# Fitting an antibody to a lysine-rich face of HP0268

How can an antibody grip a surface that is both charged and greasy? This site on the HP0268 domain-containing protein from Helicobacter combined a lysine-rich loop and a charged helix with strands bearing isoleucine and aromatic side chains. Covering such a surface means stripping water from polar groups, which then need new partners.

Target sequence: MELKLAKNAHKSKVTTKTTCEDVLKKCTQGINIFYFDKENSHKDMQKACAFFQKAGHSTHLHEVRYGIDEESYIYELHII

Starting antibody Fv: VH: QVQLTESGPGLVAPSQSLSITCTVSGFSLTSYAVHWVRQPPGKGLEWLVVIDTDGNTEYNSALKSRLSISKDNSKSQVFLKMNSLQTDDTAMYYCAREDFGLYWGQGTTLTVSS VL: DIELTQSPATLSVTPGDSVSLSCRASQSVLRMLHWYQQKSHESPRLLIKYASVLESGIPSRFSGSGSGTDFTLSINSVETEDFGMYFCQQDLSFPFTFGGGTKLEIK

Predicted structure:
């Protein structure tokens, strides 16, 4: 499953693509907080959470705002 | 083993153009974005540009009119071009692979002098 | 642009001392802040990624903390090979920006 990392909170065509498998690998290296672009659907973020839960992790997913605009958000995912 | 190696002209006269090549090994340009960053002698680091896995780009707006980035995935090469060089463009130029932080090449020196 | 301000500009210490280097962002960068070491005539080396995750191969005397706008790089018991420049960098938004650096030097 392909996901878009939120490396640039501003609107740019540059994206960083990853997979749930690669994210899980990063967890084993000690990274436990990830930021995903709002272009990932809520449904896809829920599917990603299910993937990590099946792999034996707890997940906390929420939106993080970086301005006053409701549409200026990214996903923050804790994987423990 | 991940490796990035920059090669360029070394010395260029003012008003000329810079062309530098980043050759990568140990990873694919279809899997990781590559950035260019420069460092004037004895000074800090200035981010210049990125090219992502699909070939999309983002430029430092202060330099955008003079910068161009491209890549050849099959040759594992990223190319930086900079026009209208001036003496304050004298710096070390680095390419770097992005993977939760930056992994840097060894750099190549550019001196802009008459 | 997100400005990163490092302090102090220079830190003079004796080997064996423990030190903390500060990086402050002009607005929140969440945890998307990284630390690099640059020794004389070398390229930067990634030390700490995502504020607190130690890069593979970096000695455990290095650690990072913070989130949002305030970040700290700590070195427990400085060794002679640790002298050099230290930079913070954010990659939340373009342009990517670096702090001005802290020079760690022998007293």
């Amino acid at each position: 499953m392909e996901l878009k990392l939120a490396k640039n909170a501003h609107k740019s065509k540059v994206t960083t693509k990853t997979t749930c498998e690669d994210v899980l690998k990063k967890c084993t290296q000690g990274i436990n907080i990830f930021y995903f672009d709002k272009e990932n659907s809520h449904k896809d973020m829920q599917k990603a959470c299910a993937f990590f839960q099946k792999a034996g992790h707890s997940t906390h997913l929420h939106e993080v705002r970086y301005g006053i605009d409701e549409e200026s958000y990214i996903y923050e995912l804790h994987i423990i | 083993q991940v490796q990035l190696t920059e090669s360029g002209p070394g010395l260029v006269a003012p008003s000329q153009s810079l062309s530098i090549t980043c050759t990568v090994s140990g990873f694919s340009l279809t899997s990781y974005a590559v950035h260019w960053v420069r460092q004037p002698p004895g000074k800090g680091l200035e981010w210049l540009v990125v090219i992502d896995t699909d070939g999309n780009t983002e430029y430092n707006s202060a330099l955008k009119s003079r910068l161009s980035i491209s890549k050849d995935n099959s040759k594992s090469q990223v190319f930086l071009k900079m026009n209208s060089l001036q003496t304050d463009d004298t710096a070390m130029y680095y390419c770097a692979r992005e993977d939760f932080g930056l992994y840097w090449g060894q750099g190549t020196t550019l001196t802009v002098s008459s | 642009d997100i400005e990163l301000t490092q302090s102090p500009a220079t830190l003079s210490v004796t080997p064996g001392d423990s030190v903390s280097l500060s990086c402050r962002a002009s607005q929140s960068v969440l945890r998307m802040l990284h630390w690099y070491q640059q020794k004389s005539h070398e390229s930067p080396r990634l030390l700490i990624k995502y504020a607190s995750v130690l890069e593979s191969g970096i000695p455990s005397r290095f650690s990072g903390s913070g989130s949002g706008t305030d970040f700290t790089l700590s070195i427990n018991s400085v060794e002679t090979e640790d002298f050099g420049m230290y930079f913070c960098q954010q990659d939340l938004s373009f342009p990517f920006t670096f702090g001005g650096g802290t020079k760690l030097e022998i007293k």

No binding measurements enter this account; every structure and outcome was predicted. Numbering is sequential along each chain, and residues without a VH or VL label belong to the target. Each candidate was built on, and compared with, the baseline, meaning the best design so far.

## Candidate 1: VH D52Q + VH E58Q + VL S93Q

Predicted binding was far weaker. In CDR-H2, VH Asp52 had hydrogen-bonded to the Thr15 backbone and VH Glu58 to Ser12, while VL Ser93 only grazed the target. Removing acids beside a lysine-rich loop may have been costly, but no reliable pose emerged to show it.

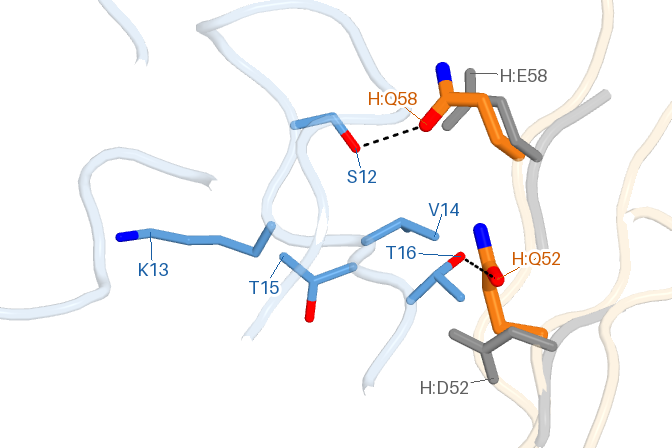
VH D52Q + VH E58Q near Ser12, Val14 and Thr15, with old side chains gray, new ones orange and target residues blue. The close-ups each come from a single predicted structure, whose polar contacts are dashed; the text follows the consensus of the predictions, so the two can differ.

## Candidate 2: VH F100K + VL L30Y + VL S93R

This combination scored far below the baseline. VH Phe100, in CDR-H3, had rested against Leu5, Lys26, Ile31 and Phe34, and VL Leu30, in CDR-L1, against Tyr35 and Val64. Lysine seemed ill suited to the phenylalanine's largely nonpolar surroundings, although the complex could not be modelled with confidence.

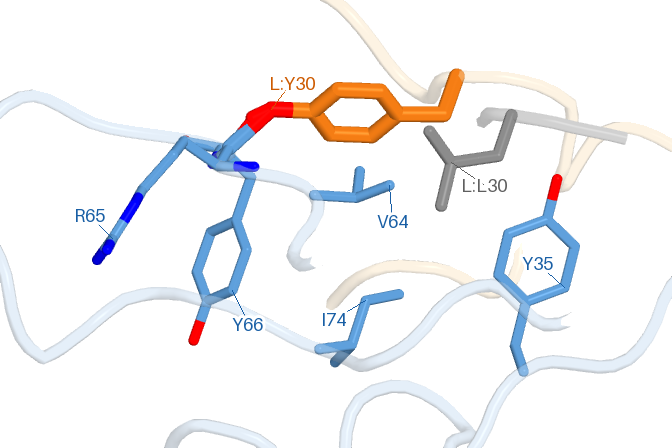
VL L30Y beside Tyr35, Val64 and Tyr66.

## Candidate 3: VH T57A + VL V53T

Predicted binding held level. In CDR-L2, VL Thr53 kept valine's packing on Gly30 and Ile31, and its hydroxyl bonded to the Gly30 backbone. VH position 57 brushed Val14 either way. Elsewhere, VH Glu58 gained packing on Val14, while VH Asn56 lost its hydrogen bond to the Lys13 backbone.

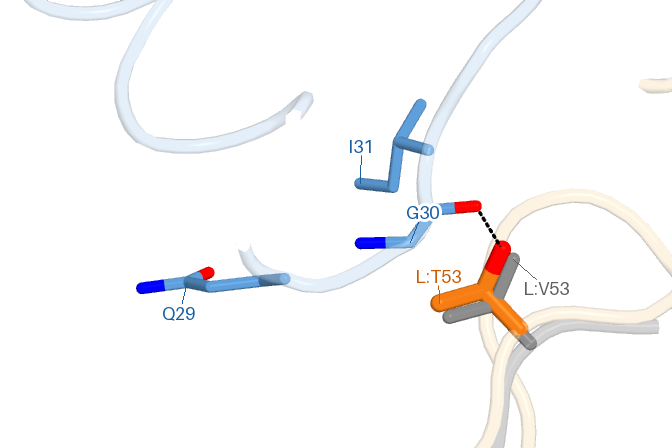
VL V53T next to Gly30 and Ile31.

## Candidate 4: VL V53T + VL S93D

The pair scored about even with the baseline. VL Thr53 again bonded to Gly30, and VL Asp93, in CDR-L3, packed on Asn8, which serine had only skimmed. Perhaps the new contacts merely repaid the cost of displacing water.

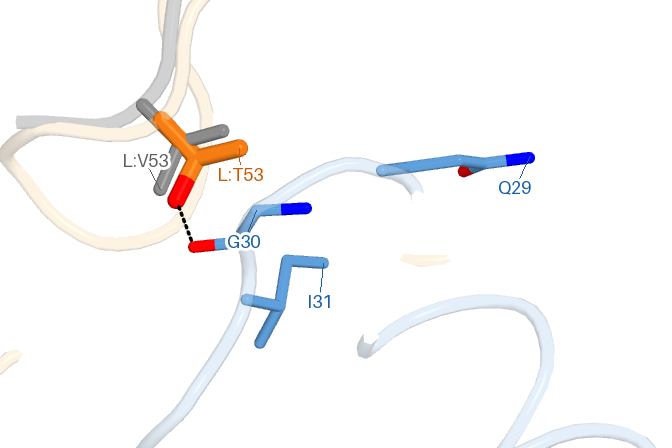
VL V53T alongside Gln29, Gly30 and Ile31.

## Candidate 5: VH A33P + VH D54E + VL M32E

The modelled interface neither improved nor deteriorated. VL Glu32 traded methionine's packing on Tyr35 for a salt bridge to Lys7, plausibly an even exchange. VH Glu54 preserved aspartate's bridge to Lys17, and VH position 33, in CDR-H1, made no lasting contact as alanine or proline.

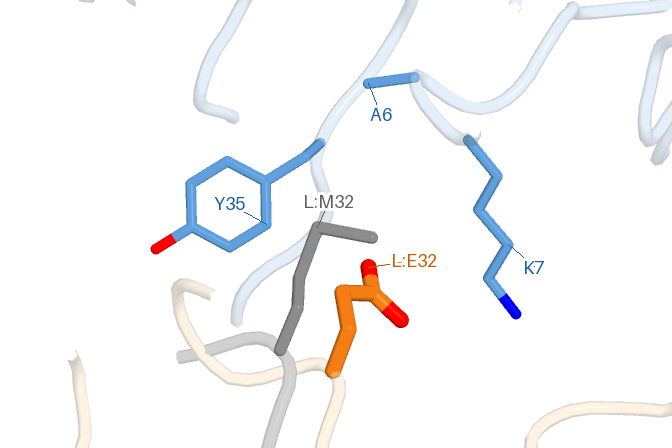
VL M32E with Lys7 and Tyr35.

## Candidate 6: VH D99Y + VL V53R + VL D91V

By the model, this candidate was much less likely to bind. Salt bridges from VH Asp99 to Lys26 and VL Asp91 to Lys7 disappeared, and the pose shifted, also parting VH Glu98 from Lys7. VH Tyr99 packed on Asp22 and Lys26, and VL Arg53 reached the Lys26 backbone, apparently poor compensation for the lost charge pairs.

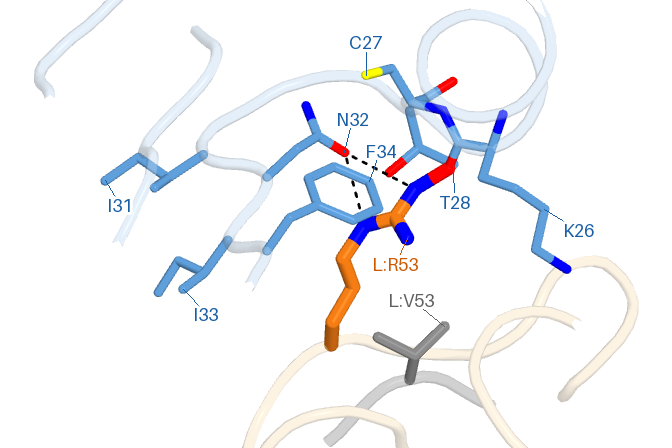
VL V53R near Lys26, Asn32 and Phe34.

## Candidate 7: VH D99E + VL V53A

These changes were expected to hurt. VH Glu99 still paired with Lys26, but the longer acid came close to Asp22, where like charges could repel. The smaller VL Ala53 kept Ile31 and lost Gly30. Either might explain the decline.

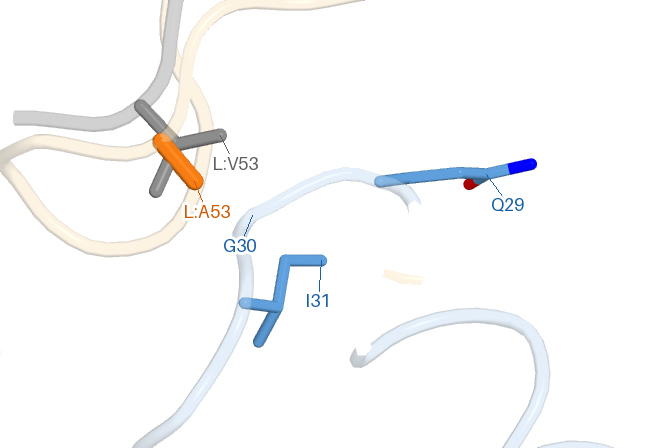
VL V53A facing Gly30 and Ile31.

## Candidate 8: VH D52Y + VH E58H + VL R31L

The score fell far below the baseline, and the model settled on no dependable arrangement. Rings replaced the CDR-H2 acids that had bonded to Thr15 and Ser12, and leucine replaced an arginine lying against Ile33. Crowding or lost polar contacts were possible causes.

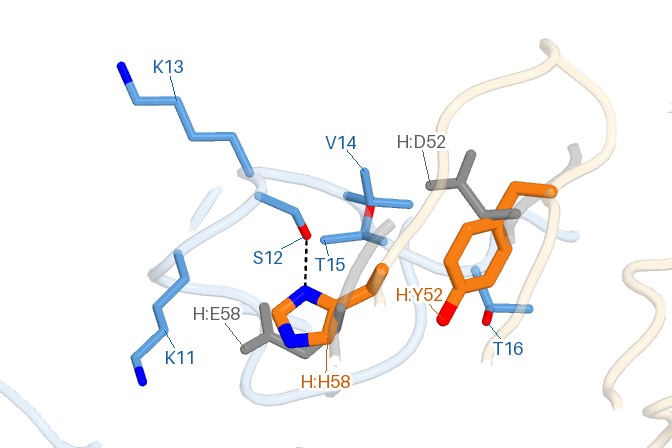
VH D52Y + VH E58H along the stretch from Lys11 to Thr16.

## Candidate 9: VH D52I + VH T57L + VL K49S

Predicted binding weakened. VH Ile52 packed on Val14 and Thr15 but could not supply aspartate's hydrogen bond, and neighboring VH Val50 and VH Asn56 lost contacts. VH Leu57 remained peripheral, while the framework's VL Ser49 surrendered most of lysine's contact with Ile31. Extra nonpolar bulk seemed no substitute for the original fit.

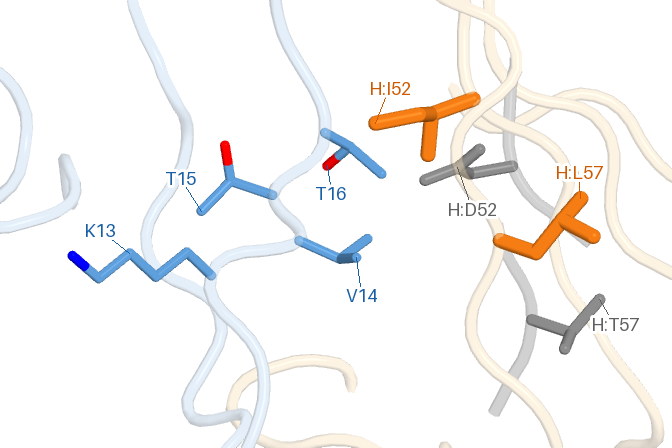
VH D52I + VH T57L by Val14 and Thr15.

## Candidate 10: VH N56S + VL L30R + VL L92R

This set was expected to hurt badly. Previously, VH Asn56 had lain against Lys13 and Val14, VL Leu30 had covered Tyr35, and VL Leu92 had bonded backbone to backbone with Asn8. Arginines might be unwelcome near so many lysines, but the pose was too uncertain to tell.

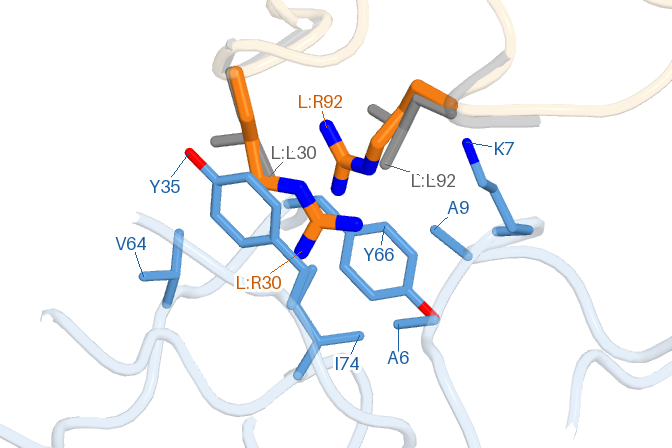
VL L92R + VL L30R, laid onto the earlier design's pose, near Lys7, Tyr35 and Tyr66.

## Candidate 11: VH N56Y + VL R31Y

The modelled interface deteriorated sharply. VH Tyr56 abandoned Lys13 and Val14 for Lys11, while VL Tyr31 kept Ile33 and reached Glu76 and His78. The antibody moved, breaking the VH Asp52 bond to Thr15 and the VH Asp54 bridge to Lys17. The rings may have found new partners at CDR-H2's expense.

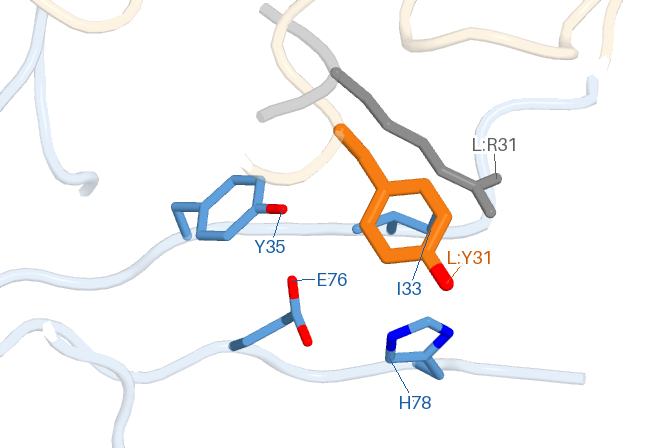
VL R31Y among Ile33, Tyr35, Glu76 and His78.

## Candidate 12: VH D99A + VL F94L

Predicted binding dropped steeply. VH Ala99 lost the Lys26 salt bridge, and adjacent VH Phe100 let go of Ile31. In CDR-L3, VL Leu94 kept Asn8 and Val14 and added a backbone hydrogen bond, but lost Ser12. The acid may have helped position CDR-H3, though its effect was not isolated.

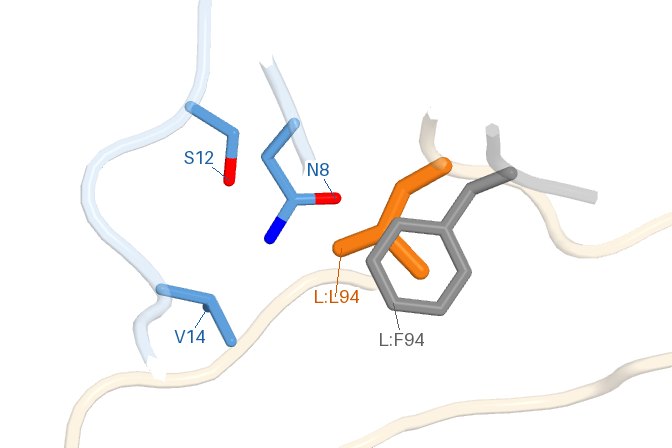
VL F94L against Asn8, Ser12 and Val14.

## Candidate 13: VH E58L + VL Y50G + VL F96G

This candidate scored above the baseline and replaced it. VH Leu58 packed on Ser12 where glutamate had hydrogen-bonded. Neither glycine kept a steady contact, so VL position 50 gave up Tyr35. However, VL Ser28, VL Asp91 and VL Phe94 gained backbone hydrogen bonds to Tyr66, Lys7 and Asn8, respectively, suggesting a closer fit of the loops.

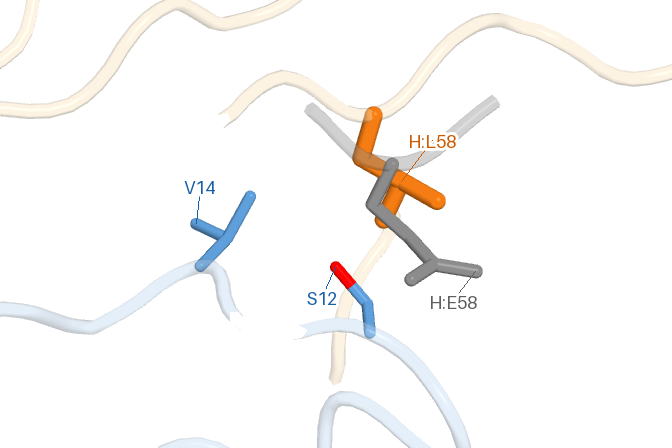
VH E58L beside Ser12 and Val14.

## Candidate 14: VL M32I + VL G50Y

The modelled interface improved, and both changes were carried forward. VL Ile32 maintained methionine's packing on Tyr35, and the restored VL Tyr50 covered Ile31 and Tyr35, though the VL Ser28 bond vanished. Burying this nonpolar patch probably helped, hinting that removing the tyrosine had not driven the previous gain.

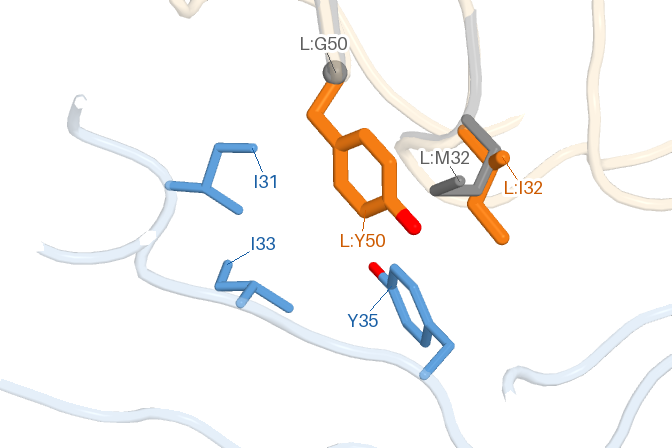
VL G50Y + VL M32I around Ile31, Ile33 and Tyr35.

## Candidate 15: VH A33P + VL G96F

Predicted binding was stronger, making this the new baseline. VH Pro33 packed on Thr16, a contact that alanine lacked and that proline had not made in candidate 5. The restored VL Phe96 only brushed Lys7, so any benefit from it may have come through supporting the antibody's own structure.

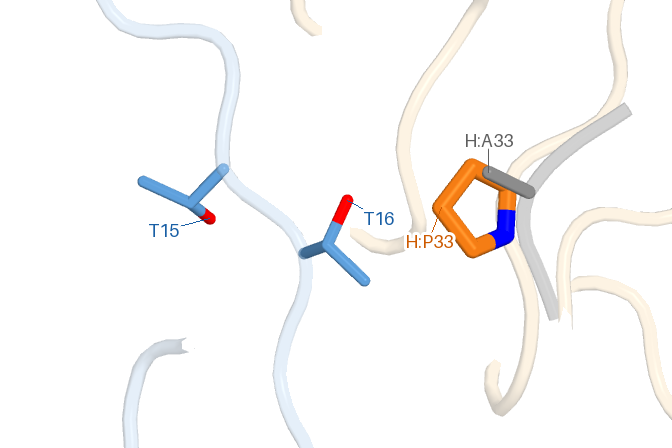
VH A33P near Thr15 and Thr16.

## Candidate 16: VH N56T + VL S93E

The model judged binding far less likely. VH Thr56 kept Val14 but lost Lys13, while VL Glu93 gained packing on Asn8. Contacts also lapsed between VH Val50 and Val14, VL Lys49 and Gln29, and VL Leu92 and Ala6. With others forming elsewhere, the contacts did not fully explain so large a drop.

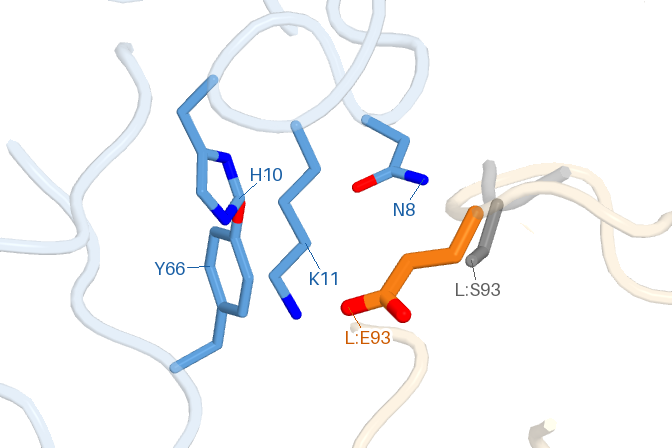
VL S93E close to Asn8 and His10.

## Candidate 17: VL I32P + VL D91F + VL S93D

The trio scored below the baseline. VL Phe91 lost both aspartate's salt bridge and its backbone hydrogen bond to Lys7. VL Pro32 still touched Tyr35, but VL Arg31 left Ile33. New hydrogen bonds from VL Asp93 to Asn8 and His10 apparently could not make up the difference.

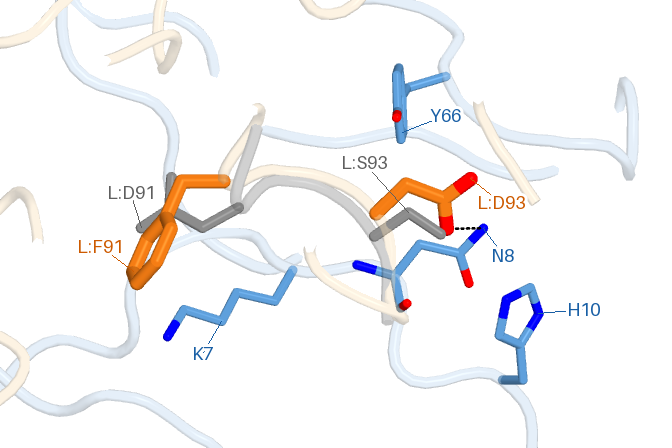
VL S93D + VL D91F near Lys7, Asn8 and His10.

## The resulting design

Candidate 15 was the best overall, scoring far above the start with a confidently modelled interface. Its net changes were VH A33P + VH E58L + VL M32I, none of which was tested alone.

Final sequence: VH: QVQLTESGPGLVAPSQSLSITCTVSGFSLTSYPVHWVRQPPGKGLEWLVVIDTDGNTLYNSALKSRLSISKDNSKSQVFLKMNSLQTDDTAMYYCAREDFGLYWGQGTTLTVSS VL: DIELTQSPATLSVTPGDSVSLSCRASQSVLRILHWYQQKSHESPRLLIKYASVLESGIPSRFSGSGSGTDFTLSINSVETEDFGMYFCQQDLSFPFTFGGGTKLEIK

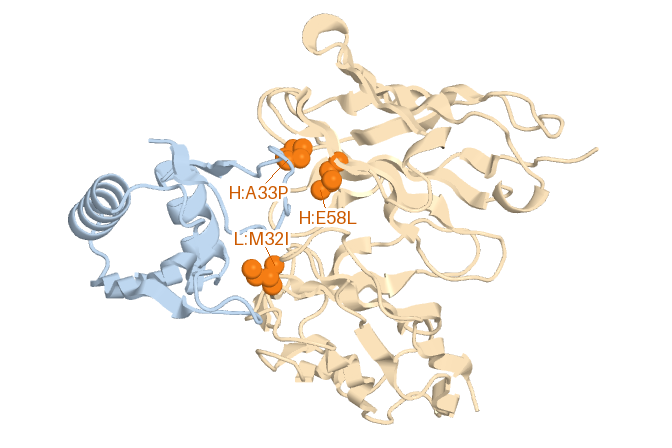
The final complex, with the target pale blue, the binder pale orange and side chains differing from the start as orange spheres.

## What this target wants from a binder

The predictions favored acids opposite the lysines: VH Glu98 and VL Asp91 at Lys7, VH Asp54 at Lys17, and VH Asp99 at Lys26, despite nearby Asp22. They also favored nonpolar cover, with VH Phe100 against Leu5, Ile31 and Phe34, and VL Leu30, VL Ile32 and VL Tyr50 around Tyr35.

Along the target's loop, the preferred design combined compact polar residues, VH Asp52 and VH Asn56, with packing from VH Pro33, VH Val50, VH Leu58 and VL Phe94. The backbones of VL positions 91, 92 and 94 supplied further hydrogen bonds.

The predictions argued against replacing VH Asp52, VH Asn56, VH Asp99 or VL Asp91, and against adding positive charge, although all of that evidence came from combined changes. Extra contacts brought no reliable predicted gain, especially when they came with the loss of an existing salt bridge or hydrogen bond.